The starting design is an antibody Fv set against a DUF3846 domain-containing protein from Bacteroidales. Every structure described here is computed rather than measured, and any effect on binding is likewise a prediction.

Target: MKIKVTFSDGSRRVLKAPSELQKIDKNREAIFVMNNGEVYTGYCDGDVDEEDDFCIMGTLHGIGLPFNRLLGWCYTTNKKI

Starting design: VH: EVQLVQSGAEVKKPGASVKVSCKASGYSFTKSLFHWVRQAPGQGLEWIGGIDLEYGVAFYRRKFQGRVTMTADTSTSTVYMELSSLRSEDTAVYYCARGGEGTNYIAYWGQGTLVTVSS VL: DVQVTQSPSSLSASVGDRVTITCRSSESSGSVKIDYKISWYLHKPGKAPQLLIYENSKRASGVPDRFSGSGSGTDFTLTISSLQPEDFATYYCQQFAPTESTFGQGTKVEIK

Computed backbone of the complex, before any changes:
Amino acid sequence: MKIKVTFSDGSRRVLKAPSELQKIDKNREAIFVMNNGEVYTGYCDGDVDEEDDFCIMGTLHGIGLPFNRLLGWCYTTNKKI
Amino acid sequence: EVQLVQSGAEVKKPGASVKVSCKASGYSFTKSLFHWVRQAPGQGLEWIGGIDLEYGVAFYRRKFQGRVTMTADTSTSTVYMELSSLRSEDTAVYYCARGGEGTNYIAYWGQGTLVTVSS
Amino acid sequence: DVQVTQSPSSLSASVGDRVTITCRSSESSGSVKIDYKISWYLHKPGKAPQLLIYENSKRASGVPDRFSGSGSGTDFTLTISSLQPEDFATYYCQQFAPTESTFGQGTKVEIK
């Protein structure tokens, strides 16, 4: 069973597993939920480096996050044409 | 029927490495998440890490990161855990374990492998 | 980091007693409420652990209905409605996350 979360606006999402990260579409904005409930939004190419980090790109710079703390992720919206 | 059969007991010296095997049978091996859990004498259960065979991704508890490697051999339906730089506190029974299909809990356990680290 | 605390650490009981064991996960500091799943295991010396309850309240196949689980959020319980001789064991809760799982420290249920 996949992890379900409730966002502060009351919306509920079923998260994709961290192991699916390698299949993320780098051109789609996604939400990343950490195991402490922190949320990050941005773009990811699915790469996990040798220090077990993945990178989320937003605007001008990226944020490195520990992959072993990723609870799950989902796209912010359905794919657009 | 799911069965997990582990390799036999090991005696090691401090600083050595140990590689425990776990042969799975009963249904699809490559769609499975496998876990490794240990119990030291007088202690509780401790999750070490797991390997998601569908995506080929391993996850390790932080305290073991750098010392543990989890791998699999699909041709023999076997998962492995290798723990390096052994210390006396690594003496424990090591269990391989498997979730039910599509689940996030442990449903099936191997018989355990005693690893003894002594000088 | 996710932490899971069980209580009590041990208890003494007689056959036929109602036993309740609790499991508490650490509260998240983030803005998202996570629907954590707790599982419960029975463990006897010399044997592999046995799954009792999964997804907070669902009994595993072959588990007697005297075992029940409840709770959500951060507080979870395992209840044994009428303790049997085979139920003297150590019980563990586990909070599963895909990249990090945590067992409680265990609750030893001993004969009085």
């Amino acid at each position: 069973m996949k992890i379900k979360v409730t966002f502060s606006d009351g919306s509920r999402r079923v998260l994709k597993a961290p192991s699916e990260l390698q299949k993320i579409d780098k051109n789609r904005e996604a939400i990343f939920v950490m195991n402490n409930g922190e949320v990050y939004t941005g773009y990811c190419d699915g790469d996990v480096d040798e220090e077990d980090d993945f990178c989320i790109m937003g605007t001008l710079h990226g944020i490195g996050l520990p992959f072993n703390r990723l609870l799950g992720w989902c796209y912010t919206t359905n794919k657009k044409i | 029927e799911v069965q997990l059969v582990q390799s036999g007991a090991e005696v090691k010296k401090p600083g050595a490495s140990v590689k425990v095997s776990c042969k799975a049978s009963g249904y699809s091996f490559t769609k499975s998440l496998f876990h490794w859990v240990r119990q030291a004498p007088g202690q509780g259960l401790e999750w070490i890490g797991g390997i998601d065979l569908e995506y080929g991704v391993a996850f390790y508890r932080r305290k073991f990161q750098g010392r543990v490697t989890m791998t699999a051999d699909t041709s023999t339906s076997t998962v492995y855990m290798e723990l390096s730089s052994l210390r006396s506190e690594d003496t424990a029974v090591y269990y391989c374990a498997r979730g039910g299909e599509g689940t996030n809990y442990i449903a099936y356990w191997g018989q355990g492998t005693l690893v003894t680290v002594s000088s | 980091d996710v932490q899971v605390t069980q209580s009590p650490s041990s208890l003494s009981a007689s056959v036929g007693d109602r036993v309740t064991i609790t499991c508490r996960s650490s509260e998240s500091s983030g803005s998202v409420k996570i629907d954590y799943k707790i599982s419960w295991y029975l463990h006897k010396p010399g044997k592999a652990p046995q799954l009792l309850i999964y997804e907070n309240s669902k009994r595993a196949s072959g588990v007697p209905d005297r075992f029940s689980g409840s709770g959500s959020g951060t507080d979870f319980t395992l209840t044994i409605s009428s303790l049997q001789p085979e139920d003297f064991a150590t019980y563990y809760c586990q909070q599963f996350a895909p990249t990090e799982s945590t067992f409680g420290q265990g609750t030893k249920v001993e004969i009085k």

Numbering runs sequentially along each chain. Binder residues are marked VH or VL, and unmarked residues belong to the target.

CDR-L1 lies along the target's strands, making backbone hydrogen bonds with K4, T6, N36 and G37, while VL V32 and VL I34 cover a hydrophobic patch that includes V5, F7 and L71. CDR-L3 reaches I3, P18, N35 and N68. CDR-H2 rests against F67 and the short helix around S19.

VL E55, in CDR-L2, has no lasting contact with the target. What does VL E55I do?

Prediction: The calculation disfavors it, and the starting design remains the reference, the best design so far. The variant cannot be placed reliably on the target, and the contacts offer no explanation.

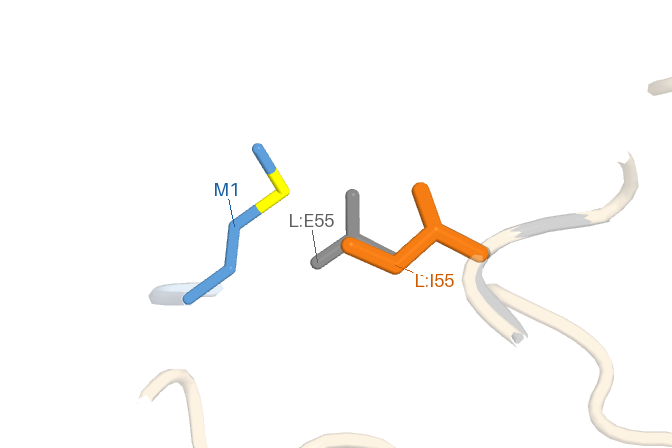
VL E55I is overlaid on the earlier pose near M1, with the old side chain gray, the new one orange and the target blue. The close-ups each come from a single predicted structure, whose polar contacts are dashed; the description keeps to bonds found in a majority of the models.

VL A97, in CDR-L3, only grazes L71. How does VL A97L fare?

Prediction: This variant is favored and becomes the reference. The leucine packs against N35, which gains a hydrogen bond from VL T99 and loses the one between its backbone and VL Y36. The larger side chain probably fills spare room beside N35.

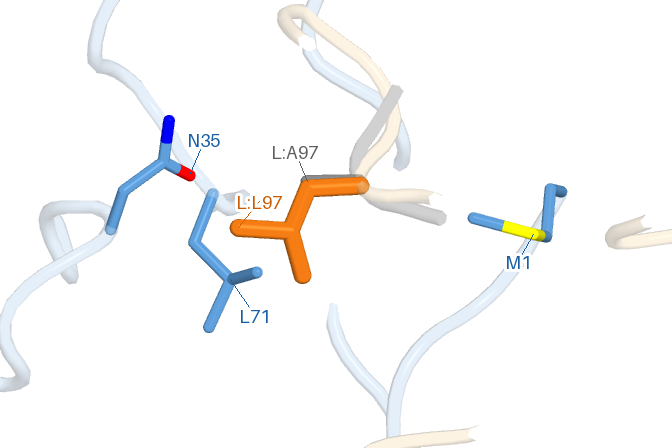
VL A97L is shown with target M1, N35 and L71.

VH F59 lies against P18, S19 and F67. What follows when VH F59Y adds a hydroxyl?

Prediction: The calculation has no clear preference, so the reference stands. Tyrosine keeps P18 and F67 and trades packing on S19 for a hydrogen bond to its backbone, apparently an even exchange.

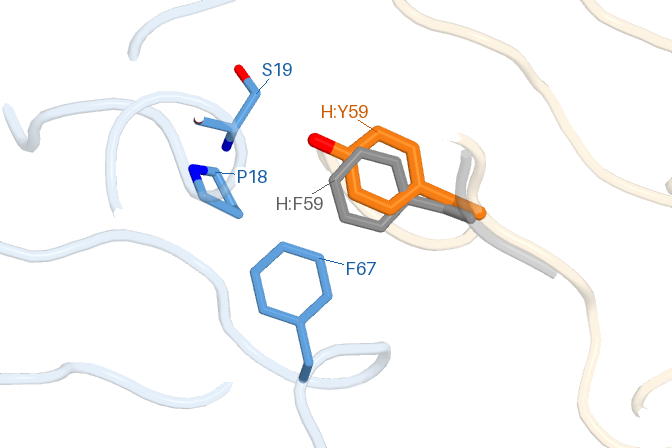
VH F59Y is shown with target P18, S19 and F67.

VL I34, in CDR-L1, rests on L71. What happens with its isomer, in VL I34L?

Prediction: Leucine is disfavored. It contacts N36 and G37 instead of L71, and VL D35 loses its backbone bond to K4, although VL Y36 regains its bond to N35. Moving the side chain's branch point seems to disturb how the loop meets the strand.

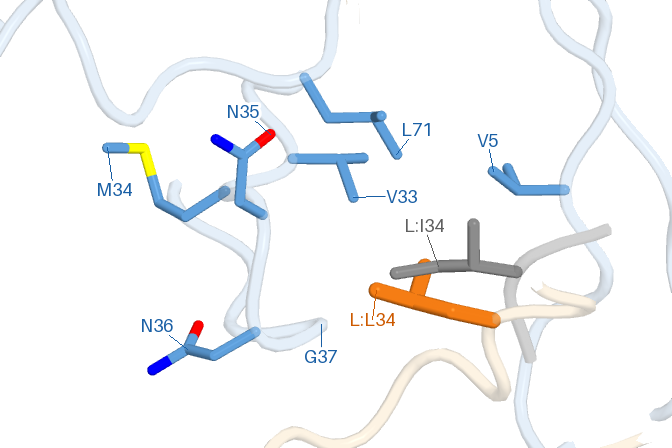
VL I34L appears among target V5, N36, G37 and L71.

VL K33 makes a backbone-to-backbone hydrogen bond with T6. What is the effect of VL K33D?

Prediction: The calculation strongly disfavors this edit and yields no dependable pose. Aspartate has the same backbone atoms but is a poor strand former, so it may upset the pairing. The reversed charge could also contribute.

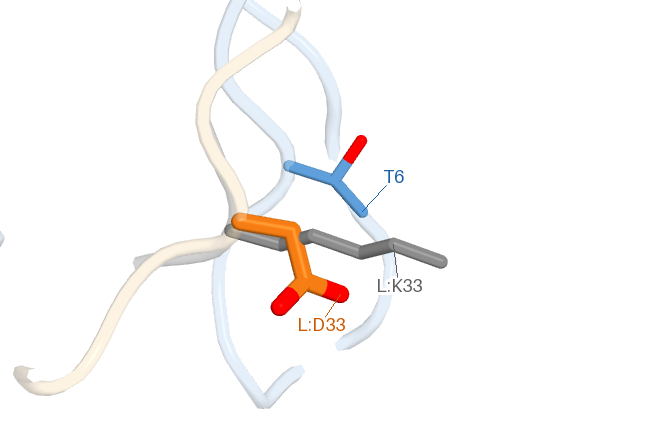
VL K33D is shown beside target T6.

VL S28 bonds to the N36 backbone, VL I34 touches L71, and VL L97 touches N35. VL T99 packs against P18 and N68 and bonds to N35 and the backbones of N68 and L70. How do VL S28N, I34W, L97A and T99Q fare together?

Prediction: The combination is disfavored, and its placement is uncertain. Undoing the earlier leucine gain or crowding the interface with tryptophan could be responsible, but no single edit can be blamed.

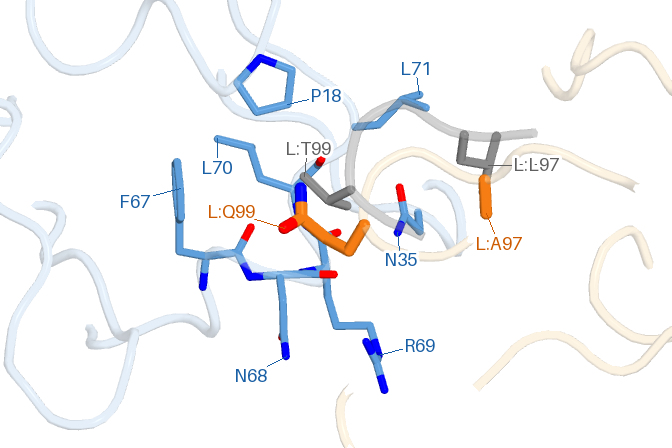
VL T99Q and VL L97A are overlaid on the earlier pose near target P18, N35, N68 and L71.

VL I34V shortens the side chain that meets L71 by one carbon. How does the calculation respond?

Prediction: It disfavors valine, and isoleucine stays. With no trustworthy pose to inspect, poorer filling of the hydrophobic patch is only a plausible reason.

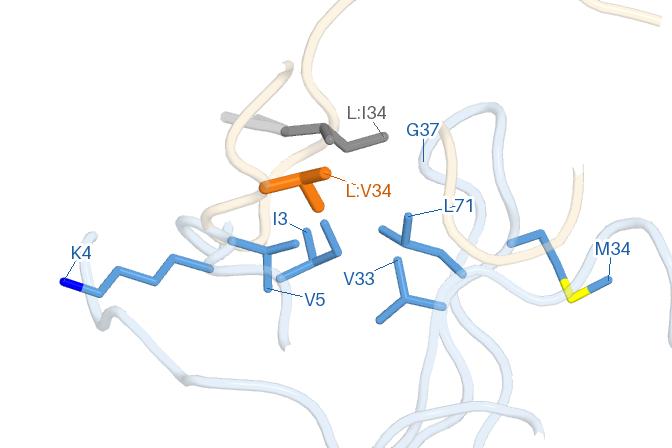
VL I34V is overlaid on the earlier pose near target V5, V33 and L71.

VL S101, in CDR-L3, makes no consistent target contact. What comes of VL S101T?

Prediction: The result is about level, and the edit is not kept. Threonine also stays off the target. VL F96 picks up packing against I3, without evident benefit.

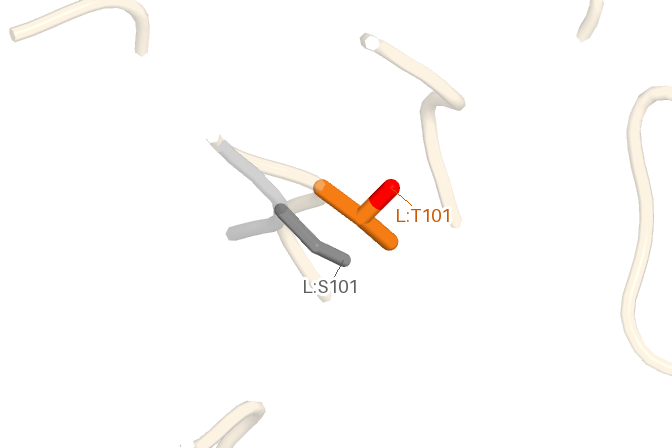
VL S101T is shown with no target residue near enough to draw.

VL L97 sits against N35. What does an aromatic ring do here, in VL L97F?

Prediction: Phenylalanine is disfavored, even though it touches both N35 and L71. The contacts alone do not explain this, but a rigid, flat ring may fit the space less comfortably than leucine.

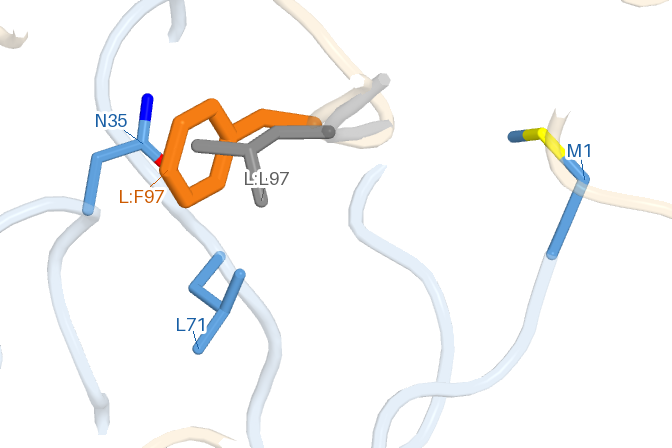
VL L97F appears with target M1, N35 and L71.

In the reference, VL E100 hydrogen-bonds to N35 and forms a salt bridge with R69. How does VL E100G compare?

Prediction: The calculation favors the reference over this variant. Glycine holds no target contact, and VL T99 also loses its bond to N35. Removing the negative charge near R69, loosening the loop, or both could account for the result.

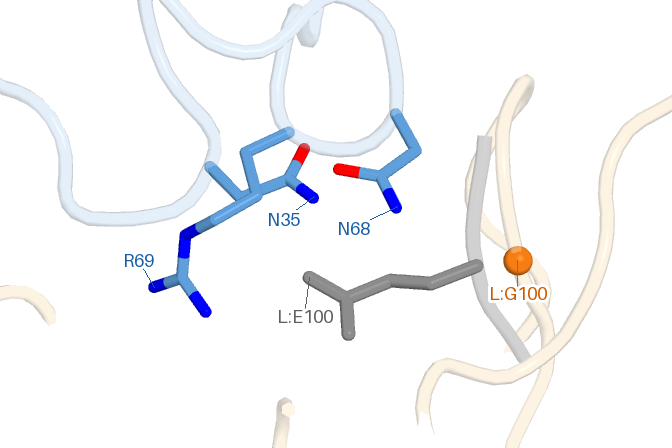
VL E100G is shown with target N35, N68 and R69.

VH F59 covers P18, S19 and F67, VL S28 bonds to N36, VL F96 touches M1, and VL T99 engages P18, N35, N68 and L70. What results from VH F59W combined with VL S28Y, F96L and T99H?

Prediction: The set is neither favored nor disfavored, and the reference is unchanged. VH W59 packs against F67 and N68, VL Y28 brushes N36 and G37, and VL L96 keeps M1. VL H99 rests on N35 and bonds to the L70 backbone. Elsewhere, VH Y55 gains packing on Q22, while VL S29 and VL V32 lose backbone bonds and VL L97 leaves N35. Gains and losses may cancel.

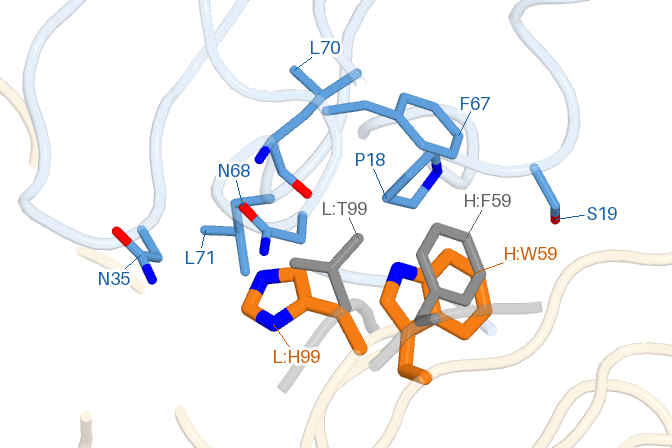
VL T99H and VH F59W appear with target P18, N35, F67, N68 and L70.

VH Y55 spreads over S19, E20 and K23 and has a backbone hydrogen bond with Q22. What does VH Y55R bring?

Prediction: Arginine is disfavored by the calculation. It packs and hydrogen-bonds only at S19, while VH D52 loses its bond to S19 and VH V57 comes away from S19 and F67. The tyrosine ring probably helps seat the whole loop on the helix.

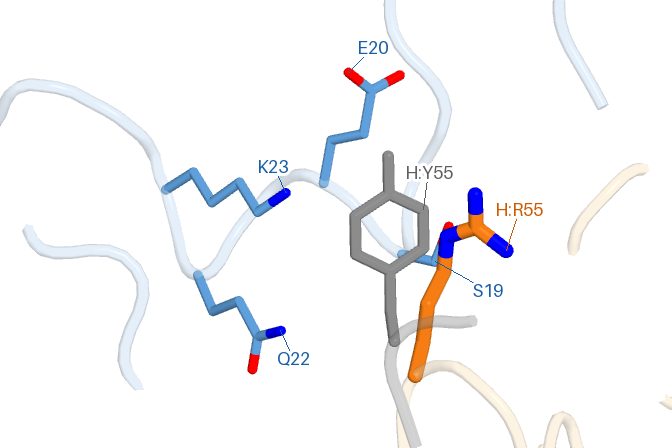
VH Y55R is shown with target S19, E20, Q22 and K23.

VL V32 contacts V5, F7, V33, G37 and V39, and VL D35 pairs with the K4 backbone. VL K58 and VL S101 have no stable target partners. What is the joint effect of VL V32A, D35E, K58N and S101N?

Prediction: The calculation strongly favors this variant, and all four edits enter the reference. VL A32 retains only F7 and G37, including the backbone bond to G37. VL E35 keeps the K4 pairing, packs against K4 and forms a salt bridge with R12. Neither asparagine engages the target, and VL S28 gains packing on N36. Glutamate's longer reach is an appealing explanation, but these edits are not tested separately.

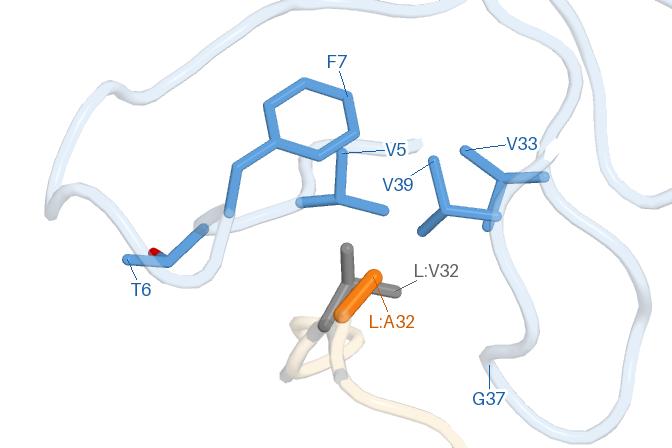
VL V32A appears among target V5, F7, V33, G37 and V39.

VH L33, in CDR-H1, leans on M1. How does VH L33I fare?

Prediction: Little changes in the calculation, so leucine is retained. Isoleucine only skims M1, and VH Y55 loses its packing on K23, suggesting that neither contact is decisive.

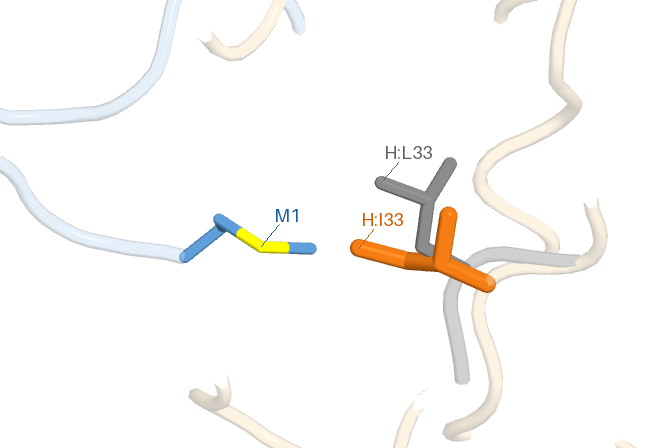
VH L33I is shown beside target M1.

In the current reference, VL E100 hydrogen-bonds to N35. What happens with VL E100D?

Prediction: The two acids come out about even, and glutamate stays. Aspartate hardly reaches N35, so that hydrogen bond looks dispensable. The earlier glycine penalty more likely reflects lost charge or added flexibility.

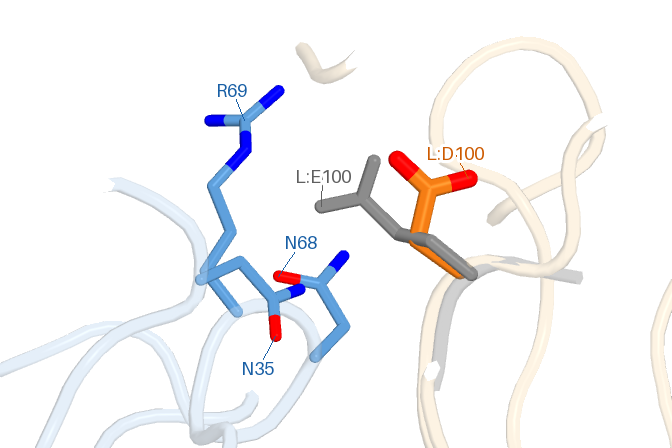
VL E100D appears with target N35, N68 and R69.

VL K37, in CDR-L1, has no persistent contact with the target. What does VL K37I do?

Prediction: Isoleucine is favored and is carried into the reference. It packs against I3, as VL F96 now does, while VL S28 loses its packing on N36. Replacing a charged side chain with a nonpolar one probably builds a small hydrophobic cluster around I3.

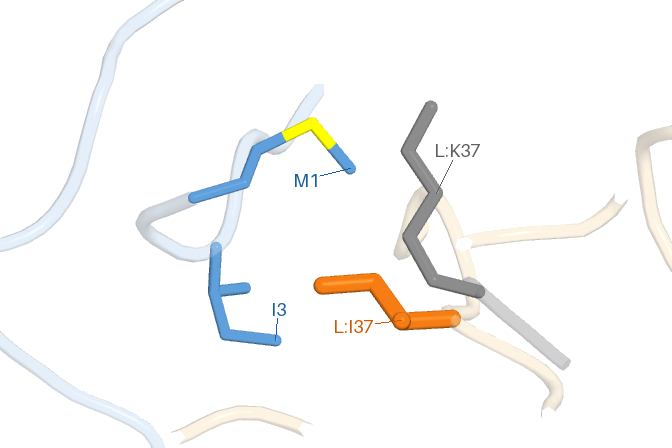
VL K37I is shown with target M1 and I3.

VL I34 still rests on L71, but its neighbors in the loop have changed. How does VL I34V fare in this setting?

Prediction: It is strongly disfavored. Valine still touches L71, but VL L97 loses the contact it has with L71 in the reference, while VL V2 gains one with N35. Isoleucine's extra carbon may help both loops pack around L71.

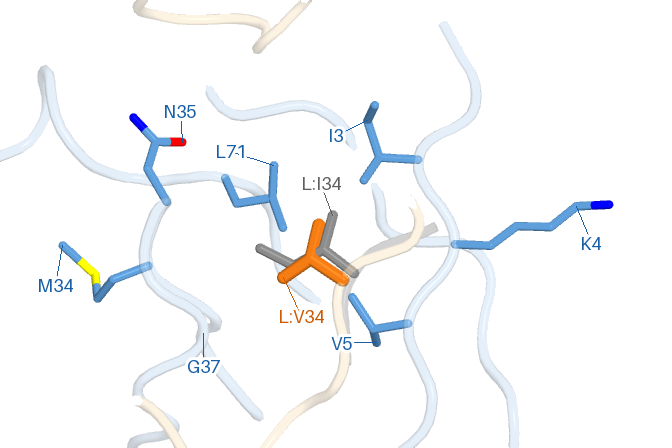
VL I34V appears among target I3, V5, N35 and L71.

The best design overall carries VL V32A, D35E, K37I, K58N, A97L and S101N, with VH unchanged. The calculation strongly favors it over the start, and its interface is predicted with confidence.

Final design: VH: EVQLVQSGAEVKKPGASVKVSCKASGYSFTKSLFHWVRQAPGQGLEWIGGIDLEYGVAFYRRKFQGRVTMTADTSTSTVYMELSSLRSEDTAVYYCARGGEGTNYIAYWGQGTLVTVSS VL: DVQVTQSPSSLSASVGDRVTITCRSSESSGSAKIEYIISWYLHKPGKAPQLLIYENSNRASGVPDRFSGSGSGTDFTLTISSLQPEDFATYYCQQFLPTENTFGQGTKVEIK

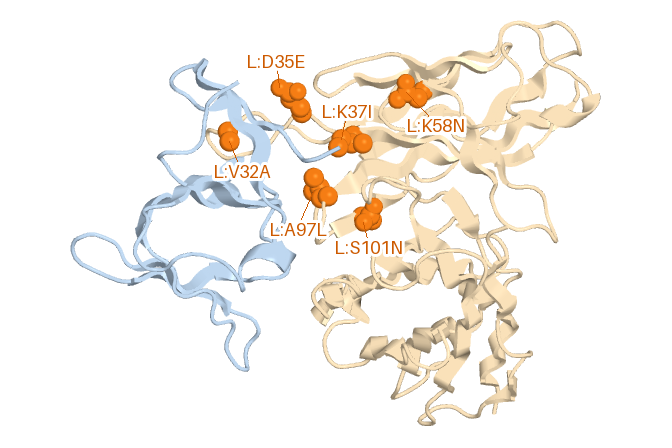
The whole complex is shown with the target pale blue, the binder pale orange and the side chains that differ from the start as orange spheres.

For this target, the predictions favor a CDR-L1 whose backbone pairs with K4, T6, N36 and G37, supported by aliphatic side chains of closely fitting shape. These are isoleucine at VL 34 against L71, isoleucine at VL 37 against I3, and leucine at VL 97 against N35 and L71. Glutamate at VL 35, reaching R12, and alanine at VL 32 are favored as part of a group of edits.

Around that core, the predictions support tyrosine at VH 55 on the helix, an aromatic ring at VH 59 beside F67, and either acid at VL 100. They argue against aspartate at VL 33, leucine or valine at VL 34, isoleucine at VL 55, phenylalanine at VL 97, glycine at VL 100 and arginine at VH 55. An added contact does not by itself improve predicted binding, and the favored designs preserve the backbone pairing of CDR-L1.